# Covering a Greasy Helix and a Basic Edge on a PaaI Family Thioesterase

The target is a PaaI family thioesterase from Brevibacterium; the chain modelled here may be one domain of it. The binder is a 65-residue miniprotein with one long helix, a loop, and two strands. Both the structures and the verdicts below are computed predictions, not laboratory measurements, so whether any of these designs binds is unknown.

Target sequence: MIRKYRPVHGGAHVVIAESLASLHSYFISGRPVVGVDLNATHVRAAKDGHVHATATLNHHGRTMINHEVRMTDDEGRLLSIVRITNMVLGAKR

Starting binder sequence: MSERLRRLAEIYAERARKRLYKLLEAEAKVDPAAALGPVEDLEILVSISVDPSGDTASEHVVVRN

The two are predicted to dock like this:
């Protein structure tokens, strides 16, 4: 039996990156967040169904949180870079 | 704290898995030639973790039939 992995395309990379950045934003702020900006650059087509995403914090303000999410395959090759800004809900009160 | 973060990560991972499934399901309807098999056989695994320092977070996604 042949197992087949479906290549994980750029649209899926955006979903993955948003989930990861939102979780981390909630973790560091202690409050729910919403996404207010996202920029994705897809630099390499995925060859298998494995995607590894790492979110690194660029900015943690009272209201805005910005991450860079780098996404690689199992061989460590860069597939996408996503920059995401979340807004902390309720922070203006 | 570690247990609460783990549960939060599981919630976000399950939400991501569901969104990915719907995305791939819709894609298969529009471009069946790109599909590698029936969507009902599709397995999506998502795990999310936060580095012990709290400075970075990681997500691993596997999509397979």
């Amino acid at each position: 039996m042949i197992r087949k992995y479906r290549p994980v395309h750029g649209g899926a990379h955006v979903v993955i990156a948003e989930s990861l950045a939102s979780l981390h934003s909630y973790f560091i702020s202690g409050r729910p967040v919403v996404g207010v900006d996202l920029n994705a650059t897809h630099v390499r087509a995925a060859k298998d169904g494995h995607v590894h995403a790492t979110a690194t914090l660029n900015h943690h303000g009272r209201t805005m949180i910005n991450h860079e999410v780098r996404m690689t395959d199992d061989e460590g090759r860069l597939l996408s870079i996503v920059r995401i800004t979340n807004m902390v809900l309720g922070a203006k009160r | 704290m570690s247990e609460r973060l783990r549960r939060l990560a599981e919630i976000y991972a399950e939400r991501a898995r569901k969104r990915l499934y719907k995305l791939l399901e819709a894609e298969a309807k529009v471009d069946p030639a790109a599909a590698l098999g029936p969507v009902e056989d599709l397995e999506i695994l998502v795990s999310i973790s936060v580095d012990p320092s709290g400075d970075t977070a990681s997500e691993h996604v596997v999509v397979r039939n």

The site poses three chemical problems side by side. One is a greasy helical surface, built from target residues such as A12, V15, I16, L20, L23 and F27. Another is an exposed strand, H50 to L57, whose backbone can pair with a strand from the binder. The third is a basic stretch around R3, K4 and R6, where charge and exposed polar groups need partners. In the starting model, the binder's helix lies on the greasy surface, its second strand pairs with the target strand, and its loop and chain end lie near the basic stretch.

## The greasy helical surface

The first step combines L36A, I48Q and T56I. The result is far inferior to the parent by the score, and the parent stays. In the parent, the binder's L36 rests against target R6, I48 sits against target L23, and T56 only grazes H24, A55 and T56 of the target. The variant's predicted pose is too uncertain to read new contacts from. Placing a polar glutamine against a leucine may contribute, but the three mutations are not separated.

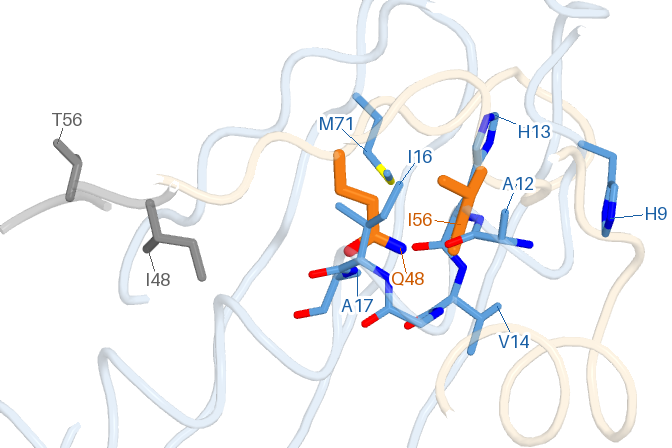
I48Q and T56I laid onto the parent's pose, with the old side chains gray, the new ones orange, and target residues H9, A12, H13, V14, V15, I16, A17 and M71 blue. Throughout, dashed lines are the polar contacts of just the one model drawn; only those that persist from model to model count as bonds in the text.

L20F changes a residue in the middle of the binder's helix. By the score it is far inferior, so L20 remains. The leucine touches target A12, V15 and I16, and the phenylalanine touches the same three. Elsewhere, the binder's L36 gains contact with target Y5, while V63 loses V8. The contact list does not account for so large a drop; the extra bulk of the ring may simply fit poorly here.

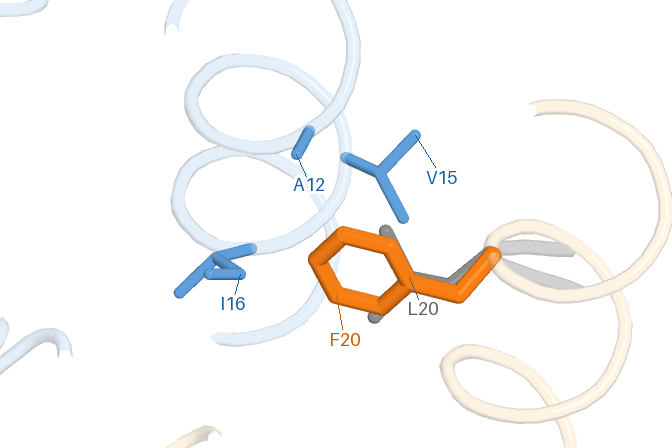
L20F on the binder's helix, with target residues A12, V15 and I16.

E59N is on the binder's second strand, where that strand passes the target's helix. This mutation is also far inferior by the score and is dropped. E59 touches target I16 and L20 and pairs backbone to backbone with A53. N59 keeps L20 and the A53 pairing but loses I16, and the neighboring H60 loses its hydrogen bond to target H50. The shorter side chain probably covers less of the greasy surface.

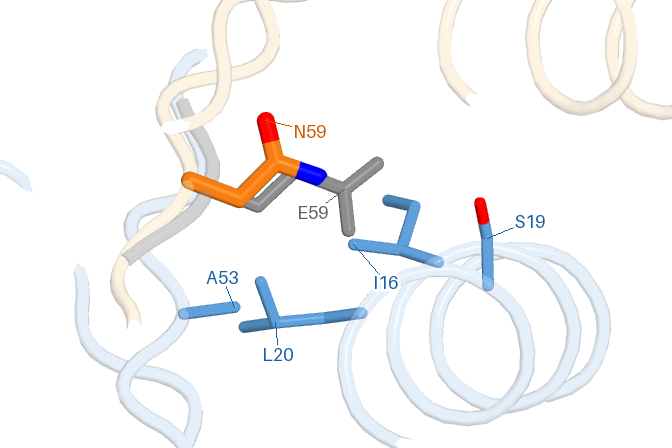
E59N on the binder's second strand, with target residues I16, S19, L20 and A53.

## The helix beside R6

L24Y alters the binder's helix where it passes the basic stretch. It is superior to the parent by the score and becomes the new parent. L24 makes only slight contact with target R6 and H9. Y24 lies against R6 and its side chain hydrogen-bonds to the backbone of P7. A likely reason is that a large aromatic ring covers the arginine better than leucine does.

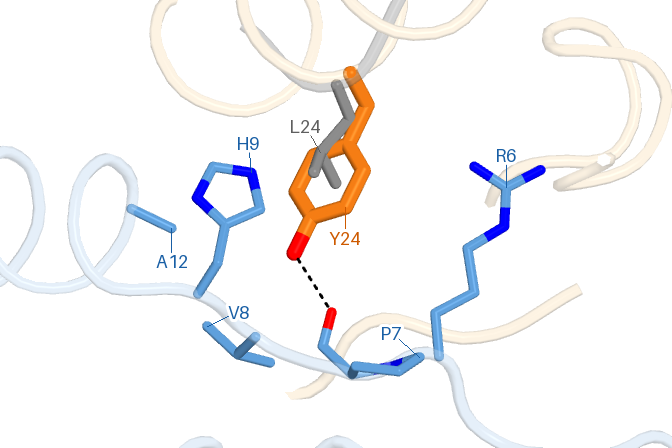
L24Y on the binder's helix, with target residues R6, P7, V8, H9 and A12.

## The second strand and the turn before it

The next step joins P52E, E59M and H60Y. Together they are superior by the score, and all three are carried forward. P52 has no steady target contact, whereas E52 reaches F27. In the parent, E59 touches I16 and L20 and hydrogen-bonds to S19 and to the backbone of L20; M59 gives up those two hydrogen bonds but keeps the greasy contacts and the pairing with A53. Y60 keeps what H60 had, a hydrogen bond to target H50 and contact with H52. Nearby, the binder's D55 gains backbone pairing and contact with target L57, and T56 meets the target's own T56, while G54 loses its backbone hydrogen bond to H24. Methionine's nonpolar side chain suits I16 and L20 and may help, though this step cannot assign the gain to any one mutation.

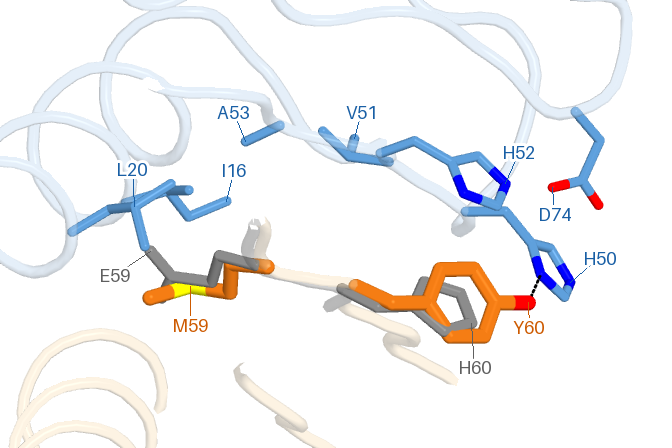
E59M and H60Y on the binder's second strand, with target residues I16, L20, H50, V51, H52, A53 and D74.

## The loop after the helix

P38S lies in the loop that leads out of the binder's helix. The score places it level with the parent, which is retained. P38 has no steady contact with the target; S38 gains a hydrogen bond from its backbone to R6. Since R6 already has the binder's Y24 and L36 against it, one more partner may add little.

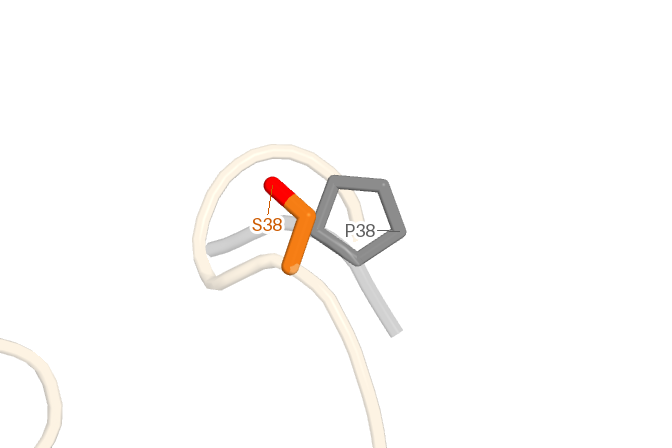
P38S in the binder's loop, with no target residue close enough to be drawn.

K29E, L36G and P38S come next as a set. Again there is no real difference by the score, and none is adopted. Residue 29 has no steady target contact as either lysine or glutamate. G36 loses the leucine's contact with R6, while the backbones of A35 and S38 both gain hydrogen bonds to that arginine. These new bonds may offset the lost side chain.

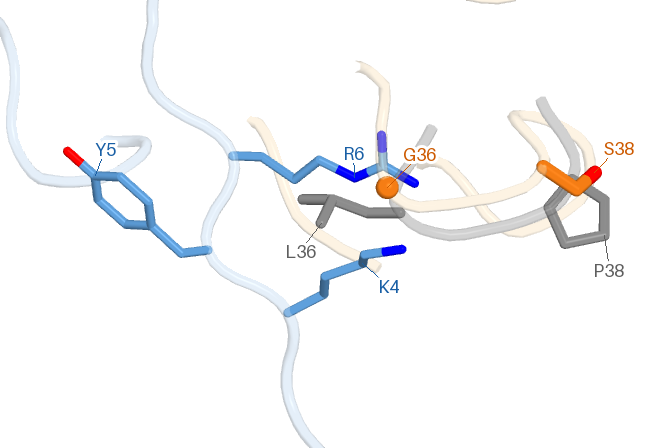
L36G and P38S in the binder's loop, with target residues K4, Y5 and R6.

L36G is then made alone. It too is on a par with the parent by the score, so L36 stays. The glycine hardly reaches R6, but the backbone of A35 again gains a hydrogen bond to it. With the mutation isolated, the leucine side chain appears dispensable in this parent.

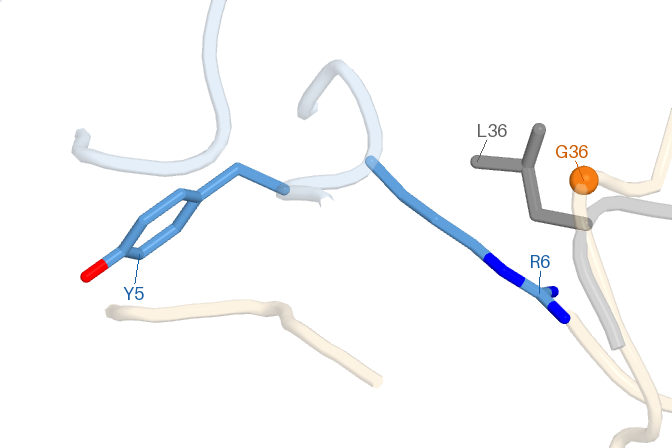
L36G in the binder's loop, with target residues Y5 and R6.

## The chain end and its neighbors

N65D changes the binder's last residue, beside the basic stretch. It scores about the same as the parent and is not kept. N65 pairs backbone to backbone with target K4 and hydrogen-bonds to R6. D65 instead forms a salt bridge with R6 and touches R3, but the K4 pairing is gone. The favorable charge may be offset by that loss.

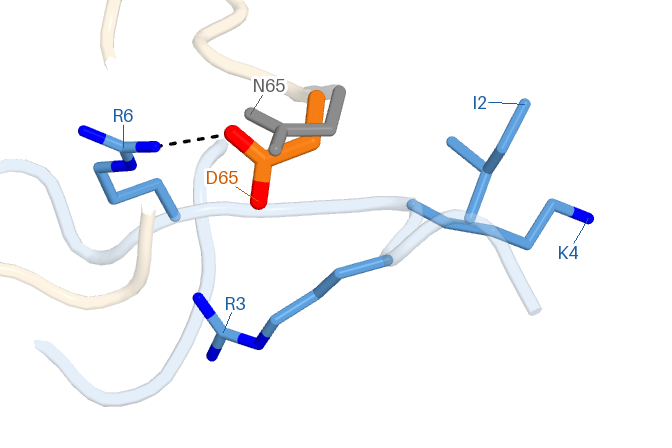
N65D at the binder's chain end, with target residues I2, R3, K4 and R6.

L8I, L42Y and M59F are tried together. This set is inferior by the score, though not drastically, and the parent stands. I8 keeps the target's Y26 but loses L23. Y42 still rests on R6, as L42 does. F59 holds I16, L20 and the A53 pairing, and adds S19 and L23. Meanwhile the binder's I48 loses L23, and both G37 and N65 lose hydrogen bonds to R6. More contact at residue 59 does not rescue the set, and the culprit cannot be singled out.

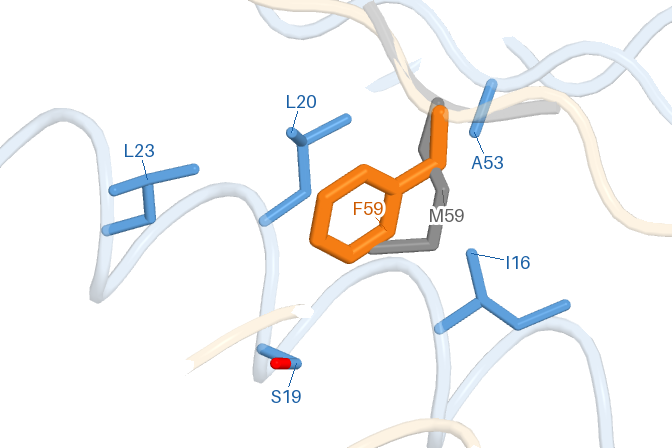
M59F on the binder's second strand, with target residues I16, S19, L20, L23 and A53.

N65Q returns to the last residue. The score barely separates it from the parent, and N65 is retained. Q65 keeps the K4 pairing and the hydrogen bond to R6, and also lies against R6. Around it, the binder's E27 trades contact with H9 for a salt bridge with R6, while L42 loses R6. Asparagine and glutamine are both polar, which may be why they serve alike.

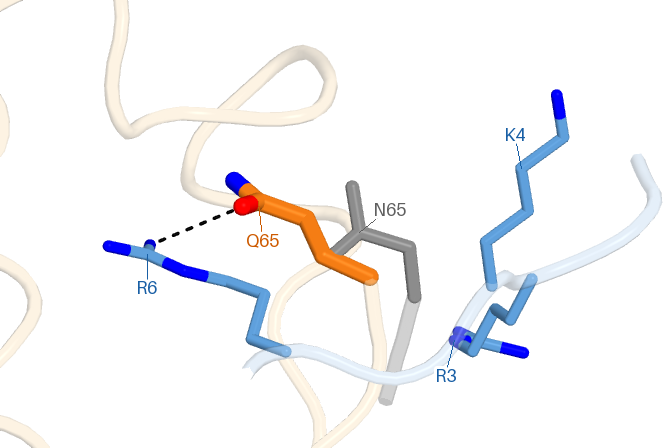
N65Q at the binder's chain end, with target residues R3, K4 and R6.

## Helix and strand side chains together

Y24F removes only the tyrosine's hydroxyl group. By the score it matches the parent, and Y24 remains. F24 still lies against R6 but loses contact with H9 and the hydrogen bond to the backbone of P7. This suggests that the aromatic ring matters more than the hydroxyl.

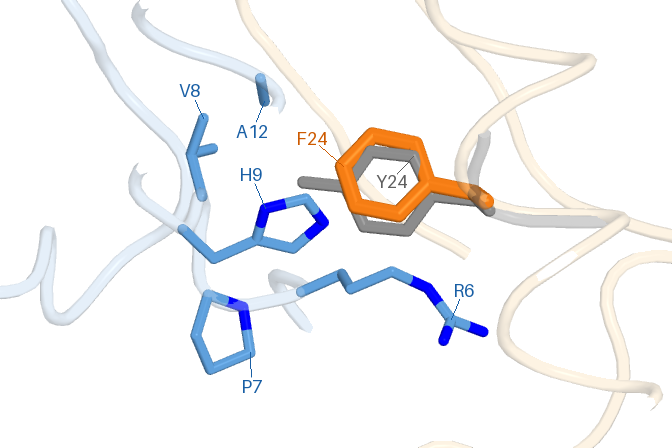
Y24F on the binder's helix, with target residues R6, P7, V8, H9 and A12.

L8F, A9K and M59Q form the following step. The combination is far inferior by the score and is rejected. F8 keeps Y26 but loses L23; K9, like A9, has only marginal contact with L23. Q59 keeps L20 and the A53 pairing but loses I16, as N59 did earlier. A polar side chain against this greasy patch is a plausible part of the problem, but not a proven one.

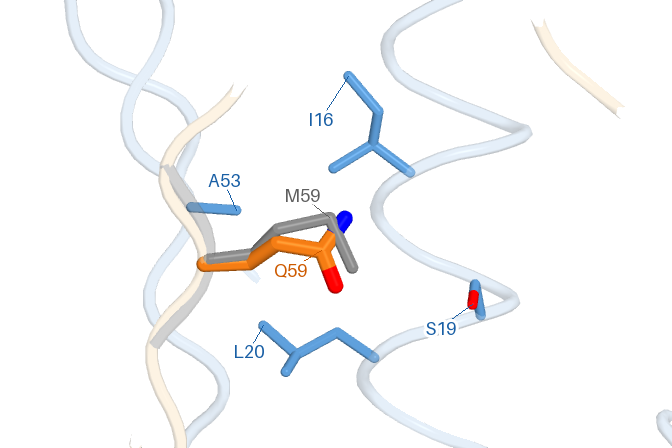
M59Q on the binder's second strand, with target residues I16, S19, L20 and A53.

Y60H restores the starting residue at this strand position. The two versions are equivalent by the score, so the parent is unchanged. Histidine and tyrosine both hydrogen-bond to target H50 and touch H52. Both are polar aromatics, which may explain why either is accepted.

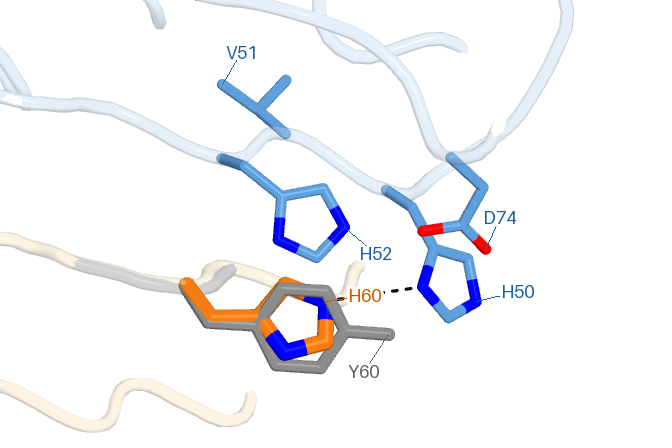
Y60H on the binder's second strand, with target residues H50, V51, H52 and D74.

L23I, Y24Q and R64A are made at once. The outcome is far inferior by the score, and all three are discarded. The binder's L23 touches target H9, G11 and A12, whereas I23 touches only V15. Q24 merely skims R6 and P7, having lost the aromatic ring. A64 removes a positive charge close to target R3, but also most of the contact that R64 makes with R3 and Y5. The weakened cover over several target residues is a reasonable explanation for the set as a whole.

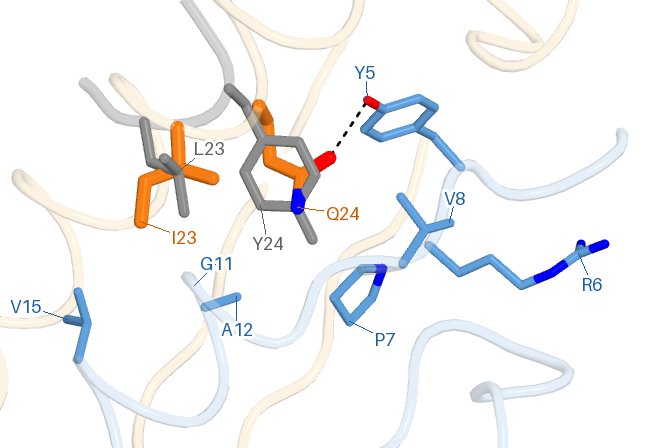
L23I and Y24Q on the binder's helix, with target residues Y5, R6, P7, V8, G11, A12 and V15.

L5F, A57R and N65L complete the series. They are far inferior by the score, the parent is kept, and the predicted pose shifts. F5 keeps F27 and adds L23. R57 loses contact with L20 and H24, and its backbone pairs with L57 instead of A55. L65 gives up both K4 and R6 for contact with V8. The binder's V50 and E52 also lose F27. A large, charged arginine may not fit where a small alanine sat between strand and helix, but the shared step leaves this open.

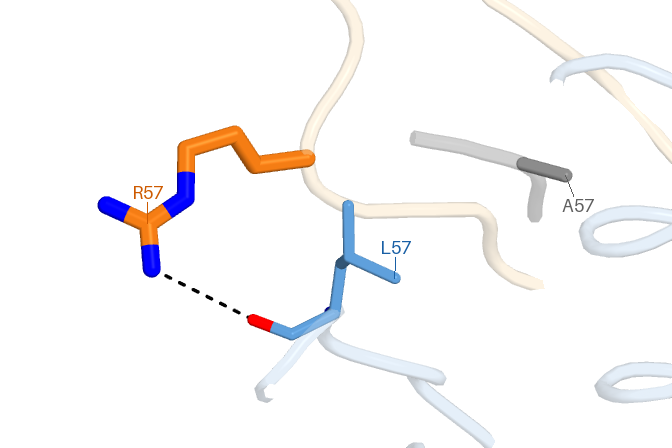
A57R with the old binder laid onto the new pose, with target residue L57.

## The resulting design

The best design is the parent that stands after these steps. It carries L24Y, P52E, E59M and H60Y, and it is superior to the starting design by the score, with a confidently predicted interface.

Final binder sequence: MSERLRRLAEIYAERARKRLYKLYEAEAKVDPAAALGPVEDLEILVSISVDESGDTASMYVVVRN

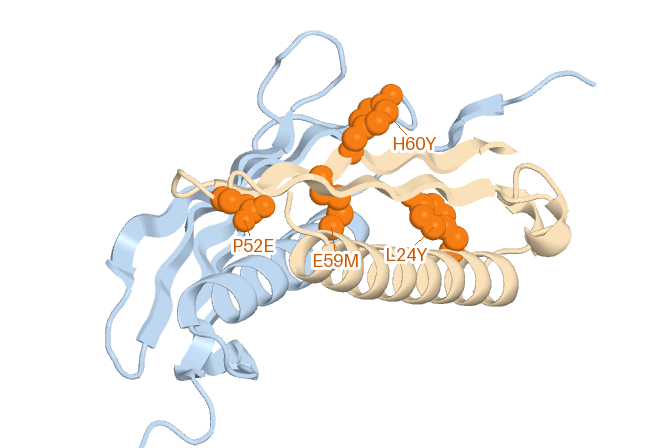
The whole final complex, target pale blue and binder pale orange, with the side chains that differ from the start, Y24, E52, M59 and Y60, as orange spheres.

## What this target wants from a binder

The predictions favor a greasy helix face on the binder. L20, set against target A12, V15 and I16, is the clearest case: phenylalanine alone is heavily penalized there. L5, L8, Y12 and L23 cover the rest of that surface. Changes at 5, 8 and 23 appear only in losing combinations, so keeping those residues is prudent rather than proven.

At position 59, the predictions favor a side chain that reaches both I16 and L20. Methionine does so in the best design, and glutamate is workable. Asparagine loses I16 and fares badly alone; glutamine loses it too, in a losing set. Phenylalanine keeps both contacts, yet its set also loses, so contact alone is no guarantee. On the same strand, small A57 allows backbone pairing with A55, and position 60 accepts tyrosine or histidine against H50 and H52.

Beside R6, position 24 favors an aromatic ring, with or without a hydroxyl. The loop is more forgiving: L36 can become glycine, and P38 can become serine, without a clear change. At the chain end, asparagine, aspartate and glutamine are interchangeable by the score, while leucine appears only in a losing set.

The things to avoid, as far as these predictions go, are extra bulk at position 20, side chains at 59 that lose I16, and, more tentatively, a large charged residue at 57 or a nonaromatic one at 24.